Mutating a nanobody against a DUF4268 domain

The target, a DUF4268 domain-containing protein from a viral metagenome: MNKTSKKDFDFFVAETSYWLVRLNLQDYGVVFVHMELESEKTQAWVEVSLKDKIATFGLSVDWDWMTPSNYYLSKSAFHECCELMLYKLHDSLTKFYSYKYVNEMRHEVIRTLESVLFEPYWNEKEKKRKRK

The starting nanobody: QVQLQESGGGLVQSGGSLRLSCAASRNILSFPVMGWYRQAPGNQRELVASISRYGDTKYVDSVKGRFTISRDIAENTVYLQMNSLNPEDTAVYYCKGDRALYGIASAYWGKGTQVTVSS

Predicted starting complex, target first:
Amino acid sequence: MNKTSKKDFDFFVAETSYWLVRLNLQDYGVVFVHMELESEKTQAWVEVSLKDKIATFGLSVDWDWMTPSNYYLSKSAFHECCELMLYKLHDSLTKFYSYKYVNEMRHEVIRTLESVLFEPYWNEKEKKRKRK
Amino acid sequence: QVQLQESGGGLVQSGGSLRLSCAASRNILSFPVMGWYRQAPGNQRELVASISRYGDTKYVDSVKGRFTISRDIAENTVYLQMNSLNPEDTAVYYCKGDRALYGIASAYWGKGTQVTVSS
């Protein structure tokens, strides 16, 4: 069973903060937590109040079989920022379409953003690290 | 304040079915996860089933294939359909919502509804 450390959490926070700027999400008040939600098994999550303009990003302690490498911590941070970006759209669409359909649409958008934004970012970050 | 109110419990014969409802006073999608727990006399409260904001479900092994968690977002209600009940399912069933929105973990519990399965 893999567990995330305090260093992993600090890195997750830094990467999340970077993507909040890149995706124009800075108008949210942001809170970070490093904890386990008892009845849910996920690597990371975001909880949103649109009314209060607050977003809470959580990093789970238990990652089960997945190693909390810097790549996966950073990708998780990016993924949850995308979830925040699409939060209002998702809620609006589920009034008219099935939840399963909207989930599939949302994940298709996020996978595209991961490919065109996150992966190039990570590749450049790895190139810079290797030159040193 | 968030209020959760369970209903649908009662007495049923072994092999029977019940459907529990959990009505929330707040939009159920505001919880990253909601779930059903149960507590038999003298035991610790245990998770039975959970559903994430995005509809992903989890079940304890003893109820897989017999119980189904679902929800009606428009009615702010979470359900637990319980089929093929046996006496070991006898317990008080509780609805729970978990939040950490302001950096402090908060758990919201209903008052519980009794389920009794006779032989």

Numbering is sequential along each chain, rather than by an antibody scheme. All structures and binding outcomes here are computed predictions, not measurements.

The site spanned target strands, an acidic loop and neighbouring helices. The nanobody's CDR3 ran along the strand at target E47–S49, with backbone hydrogen bonds to E47 and T56. CDR1 lay against target L37, W45 and Y99, while CDR2 reached from loop residue S39 to the helices. This design was the first baseline.

1. The binder bearing R53→P, Y54→R and R99→E was predicted to underperform the baseline. Binder R53 had formed a salt bridge with target D91 and a backbone hydrogen bond to Y99, Y54 had hydrogen-bonded to target E83, and R99 had paired with target E47. The variant could not be placed reliably. Glutamate facing E47 would be repulsive, but the three mutations could not be judged separately.

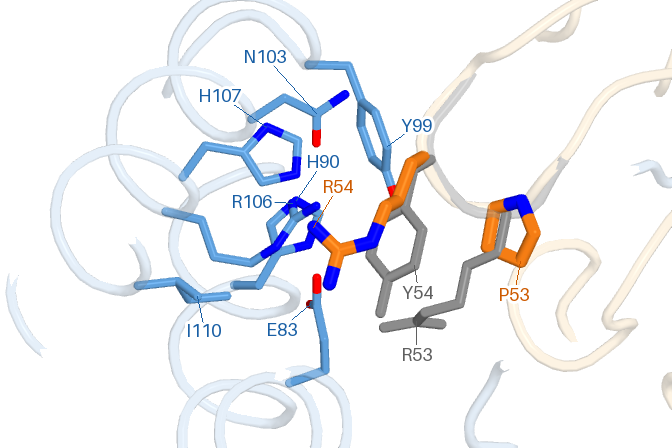
Y54→R and R53→P laid onto the earlier pose near target E83, Y99 and R106, with old side chains gray, new ones orange and target residues blue. Dashes in these pictures mark polar contacts in a single prediction; the description keeps to bonds found in a majority of the models.

2. L29→A with D98→K was expected to raise affinity, and became the baseline. The smaller A29 still touched target Y99. Binder D98 had hydrogen-bonded to target S39, whereas K98 lay along M35 and bonded to the E36 backbone; lysine plausibly suited this acidic loop better. The pose also shifted: binder R53 exchanged target Y87 for the V46 backbone, Y54 met T42, and binder V33 left S39 and E40. Neither mutation was tested alone.

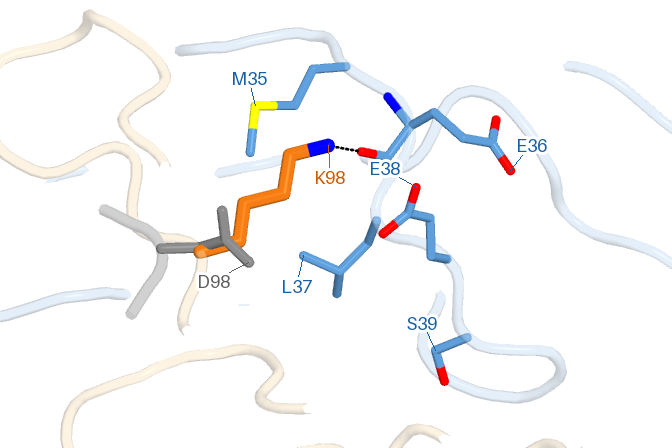
D98→K beside target M35, E36, E38 and S39.

3. In the Y54→R, L101→R variant, the modelled interaction was greatly weakened. Binder Y54 had touched target T42 and hydrogen-bonded to E80, while L101 had rested on target E47 and V48, its backbone bonded to E47. No dependable pose emerged. Arginine at 54 may have been repelled by target R106, and at 101 it replaced a compact hydrophobic group with a long, charged one.

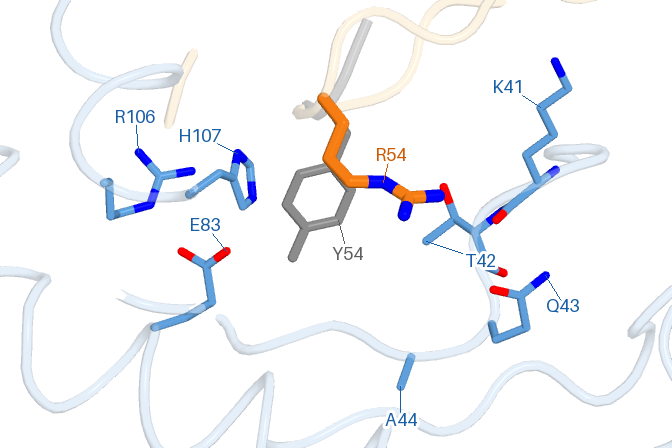
Y54→R laid onto the earlier pose near target T42, E83, R106 and H107.

4. Predicted affinity after A29→F and K98→Y stood below that of the baseline. Binder A29 had contacted target Y99, and K98 had engaged M35 and the E36 backbone. The new contacts were unknown, since the placement was uncertain. Losing the positive charge beside the acidic loop was one possible cause, and crowding by either ring another.

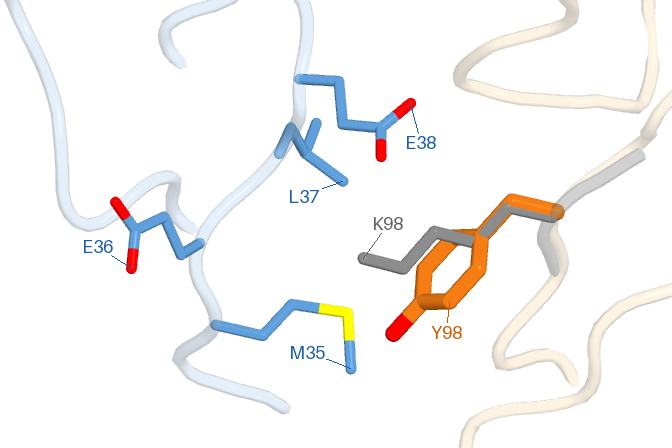
K98→Y beside target M35, E36, L37 and E38.

5. With R99→N, A100→R and Y102→K, predicted binding deteriorated sharply. Binder R99 had paired with target E47, A100 had nestled against target V33 and M35, and Y102 had hydrogen-bonded to target D52 while covering I54. The variant found no convincing pose. Although the target carried acids nearby, the new positive charges fell at positions with hydrophobic partners, and arginine probably needed more room than alanine's niche offered.

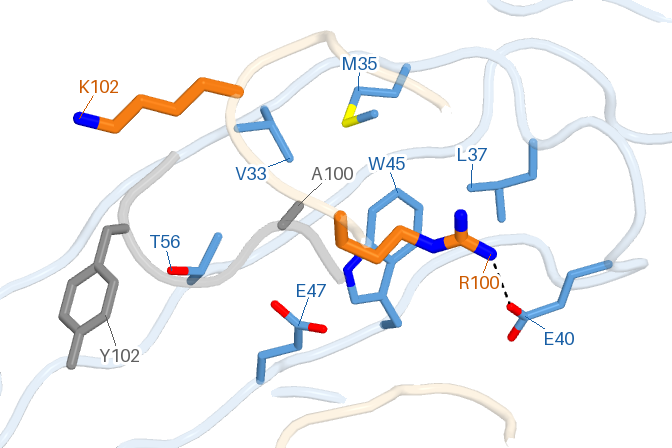
A100→R and Y102→K with target V33, M35, W45, E47 and T56.

6. The binder bearing Y54→D alone was predicted to outperform the baseline by a wide margin, and replaced it. The tyrosine's contacts with target T42 and E80 disappeared, and the aspartate only grazed target N103, R106 and H107. Elsewhere, binder L101 gained contact with target S49. Such light contacts hardly explained so large a gain, though a negative charge near R106 suggested an electrostatic benefit.

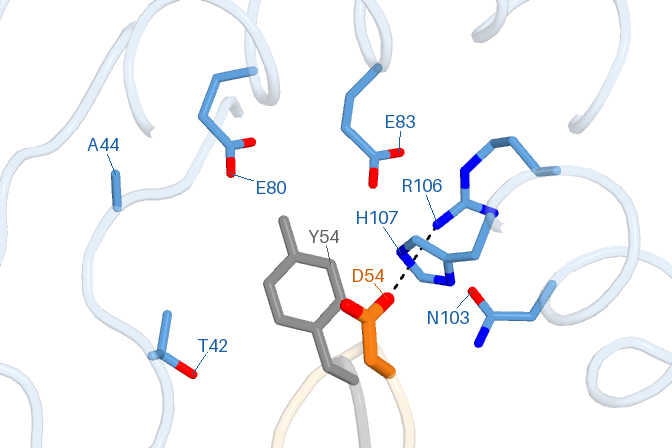
Y54→D among target T42, E80, N103, R106 and H107.

7. R53→P was expected to lower affinity severely. Binder R53 had hydrogen-bonded to the backbone of target V46, and the proline variant had no trustworthy pose. Proline lacks both arginine's side-chain donors and a backbone NH, and it restricts loop geometry. The mutation was costly by itself, but the lost bond could not be distinguished from a distorted CDR2 as the cause.

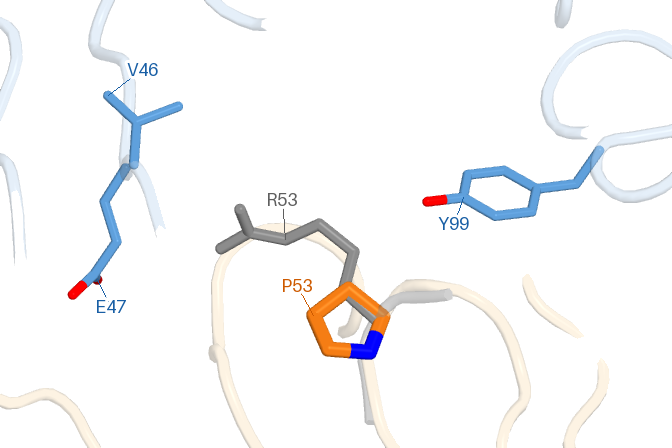
R53→P laid onto the earlier pose beside target V46, E47 and Y99.

8. In the S30→K, D54→Y, K58→L variant, the computed interaction was much weaker. Binder K30, like the serine, only brushed target E47, now along with Y87, and L58 loosened the lysine's contact with target E40. The restored Y54 hydrogen-bonded to target E80 and E83, away from the aspartate's neighbours around R106. Given trial 6, that reversal was the likeliest cause, despite its added hydrogen bonds.

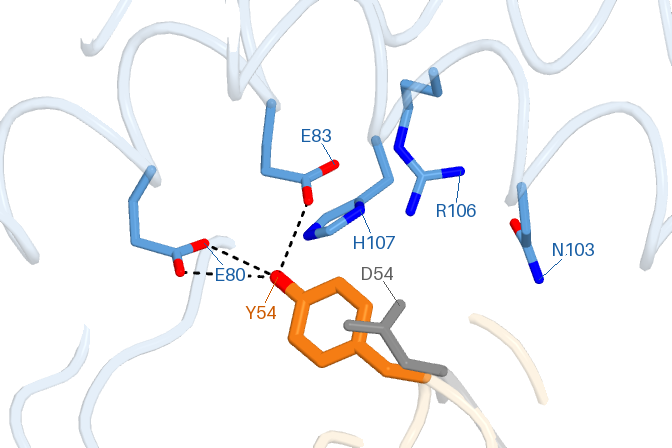
D54→Y with target E80, E83, N103, R106 and H107.

9. Predicted affinity after P32→M and S50→H stood far below that of the baseline. Binder P32 had fitted against target L37, W45 and E47, and S50 had hydrogen-bonded to the E38 backbone. The complex could no longer be modelled with confidence. Both replacements were larger and may have overfilled close-fitting positions, while losing proline could also have loosened CDR1.

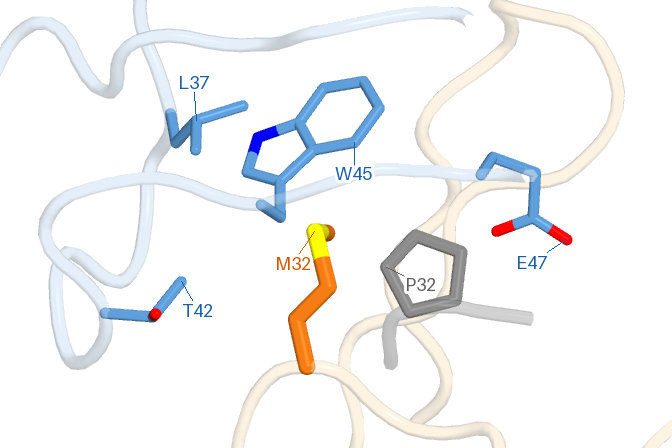
P32→M against target L37, T42, W45 and E47.

10. With L101→W and G103→E, predicted binding deteriorated markedly. Binder L101 had lain along target E47–S49, with backbone bonds to E47 and T56, and G103 had skimmed target V31, V33 and T56. No reliable placement was found. The bulky indole might have disturbed the backbone pairing, or the glutamate might have pressed a charge against the valines.

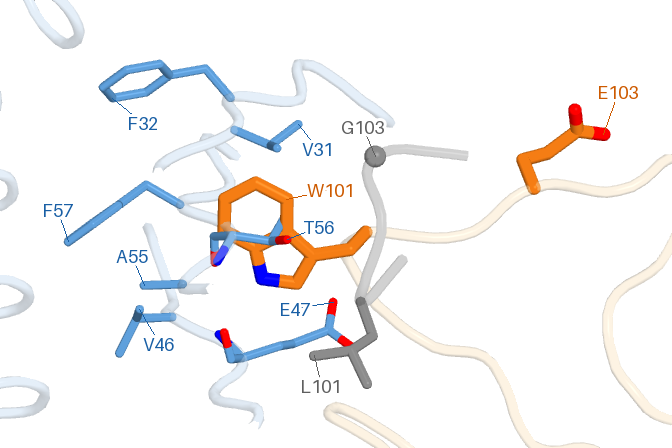
L101→W and G103→E laid onto the earlier pose near target V31, V46, E47 and T56.

11. The binder bearing K58→N was predicted to perform much like the baseline, and was not carried forward. The lysine had rested against target E40, whereas the asparagine made only glancing contact with E38. Since the charge and the E40 contact could both go without evident cost, position 58 appeared peripheral.

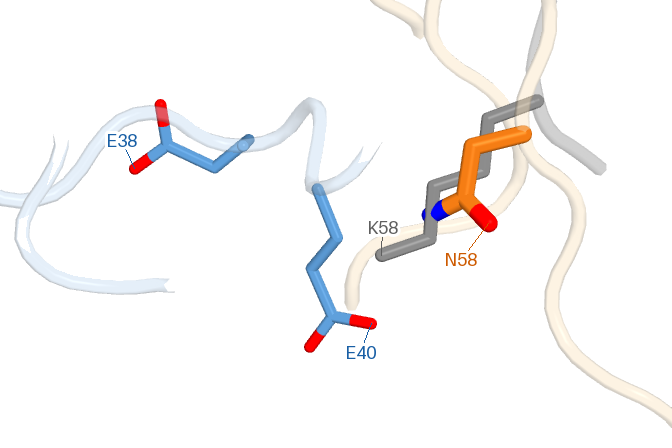
K58→N near target E38 and E40.

12. R53→Y, K98→Y and A105→W together were expected to lower affinity substantially. Binder R53 had bonded to the target V46 backbone, K98 had by now formed a salt bridge with E38, and both K98 and A105 had touched target M35. The variant's position was unresolved. It had lost two positive charges, and the two new rings around M35 may have competed for space.

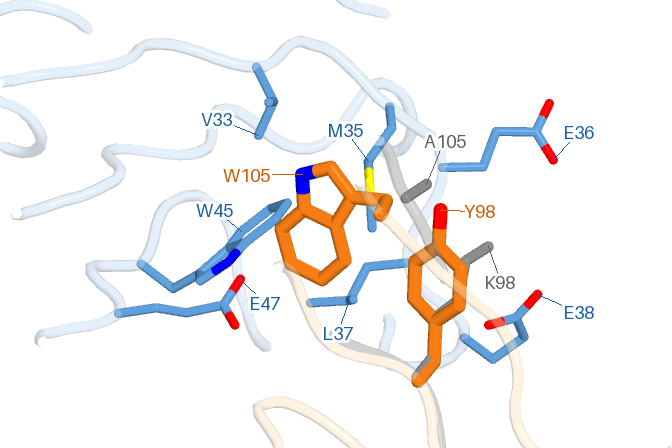
K98→Y and A105→W laid onto the earlier pose around target M35, E36, E38 and W45.

13. In the V33→I, K58→F, Y102→L variant, the modelled interaction was considerably weakened. Binder I33 kept target L37 and added S39, and F58 retained the E40 contact. L102 still covered target I54 but, lacking a hydroxyl, lost the hydrogen bond to target D52. The backbone bond to target T56 passed from binder residue 101 to 102, and L101 lost V48 and S49. This disturbance of CDR3 pointed toward Y102→L, without isolating it.

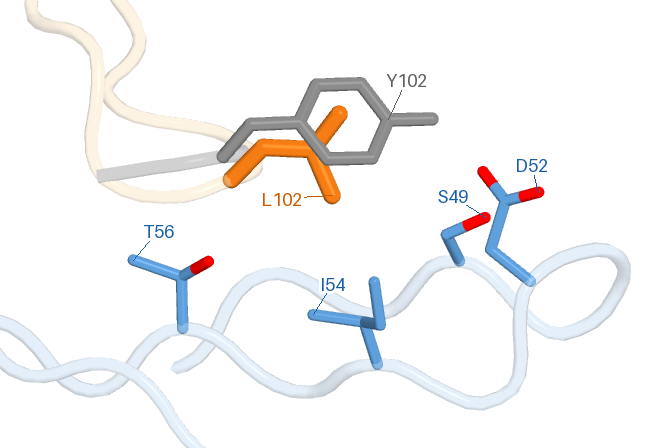
Y102→L beside target S49, D52, I54 and T56.

14. Predicted affinity after R99→E and L101→D stood well below that of the baseline. Binder R99 had only just reached target E47 in the baseline, while L101 had lain closely along E47–S49 and bonded to the strands through its backbone. No credible pose remained. Both new carboxylates would have been near E47, so repulsion and lost hydrophobic contact were each plausible.

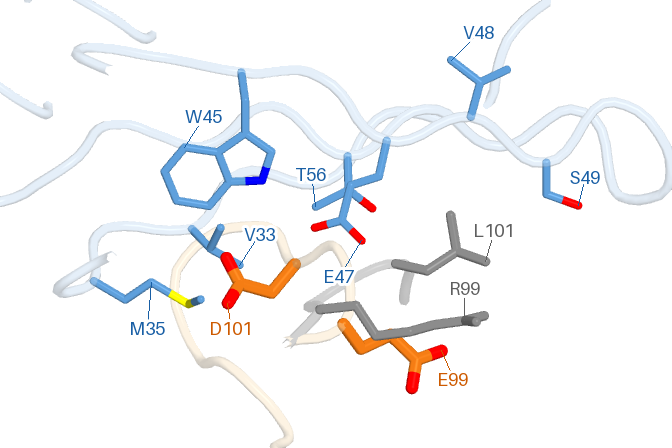
L101→D and R99→E laid onto the earlier pose near target E47, V48, S49 and T56.

15. With V33→I, S52→N and T57→E, predicted binding improved, and this variant became the baseline. Binder I33 again extended the valine's contact with target L37 to S39. S52 had merely approached target S39 and T42, but the longer N52 hydrogen-bonded to T42. Binder position 57 had no persistent contact before or after. The contacts suggested a closer fit to the target loop, though no single mutation could be credited.

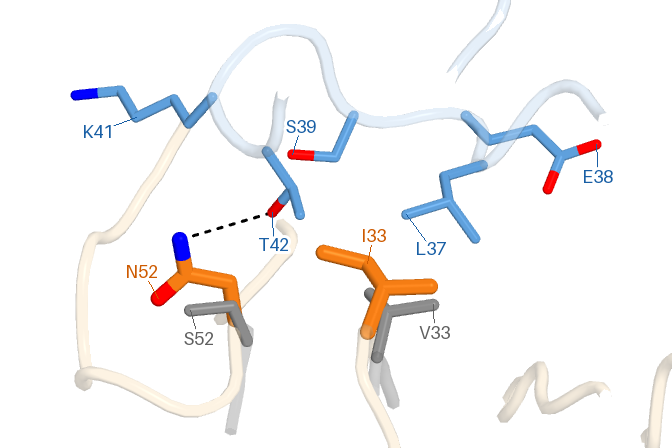
V33→I and S52→N against target L37, S39, K41 and T42.

16. The binder bearing I33→Y, R99→L and L101→Q was predicted to fall far short of the baseline. Binder I33 had touched target L37 and S39, R99 had formed a salt bridge with E47, and L101 had covered E47–S49. The variant could not be positioned with any certainty. Leucine at 99 could not pair with E47, glutamine made 101 polar, and tyrosine may have been too large for the loop.

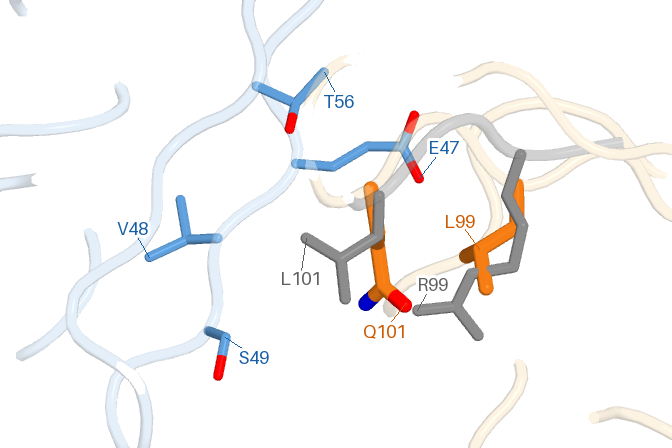
L101→Q and R99→L laid onto the earlier pose beside target E47, V48, S49 and T56.

The best design overall came from trial 15 and carried L29→A, V33→I, S52→N, Y54→D, T57→E and D98→K. Its predicted binding was far better than that of the start, with moderate confidence in the interface, where binder D54 now formed a salt bridge with target R106.

The final sequence: QVQLQESGGGLVQSGGSLRLSCAASRNIASFPIMGWYRQAPGNQRELVASINRDGDEKYVDSVKGRFTISRDIAENTVYLQMNSLNPEDTAVYYCKGKRALYGIASAYWGKGTQVTVSS

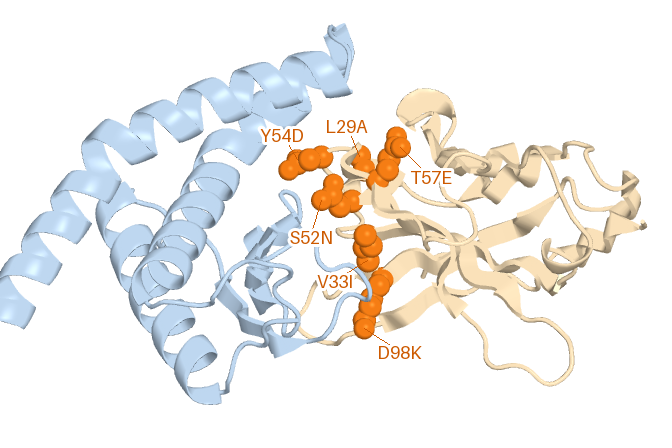
The final complex, with the target pale blue, the binder pale orange and side chains that differ from the start as orange spheres.

For this target, the predictions favored a CDR3 fitted closely to the strands: small A100 and A105 against target M35, aliphatic L101 along E47–S49, and Y102 covering target I54 while bonding to D52. They favored positive binder residues opposite the acids, with K96 and K98 at target E38 and R99 at E47. In CDR1, compact P32 and I33 met target W45 and the L37 loop, and alanine sufficed beside target Y99. CDR2 did best with N52 bonding to target T42, R53 reaching the V46 backbone and, most clearly, aspartate rather than tyrosine at 54 near target R106. Binder position 58 tolerated asparagine.

The predictions most directly disfavored proline at binder position 53. They also argued against acids facing target E47, bulky rings around M35, enlarging binder P32 or S50, and charged, polar or oversized replacements for L101, although that evidence came only from combined mutations.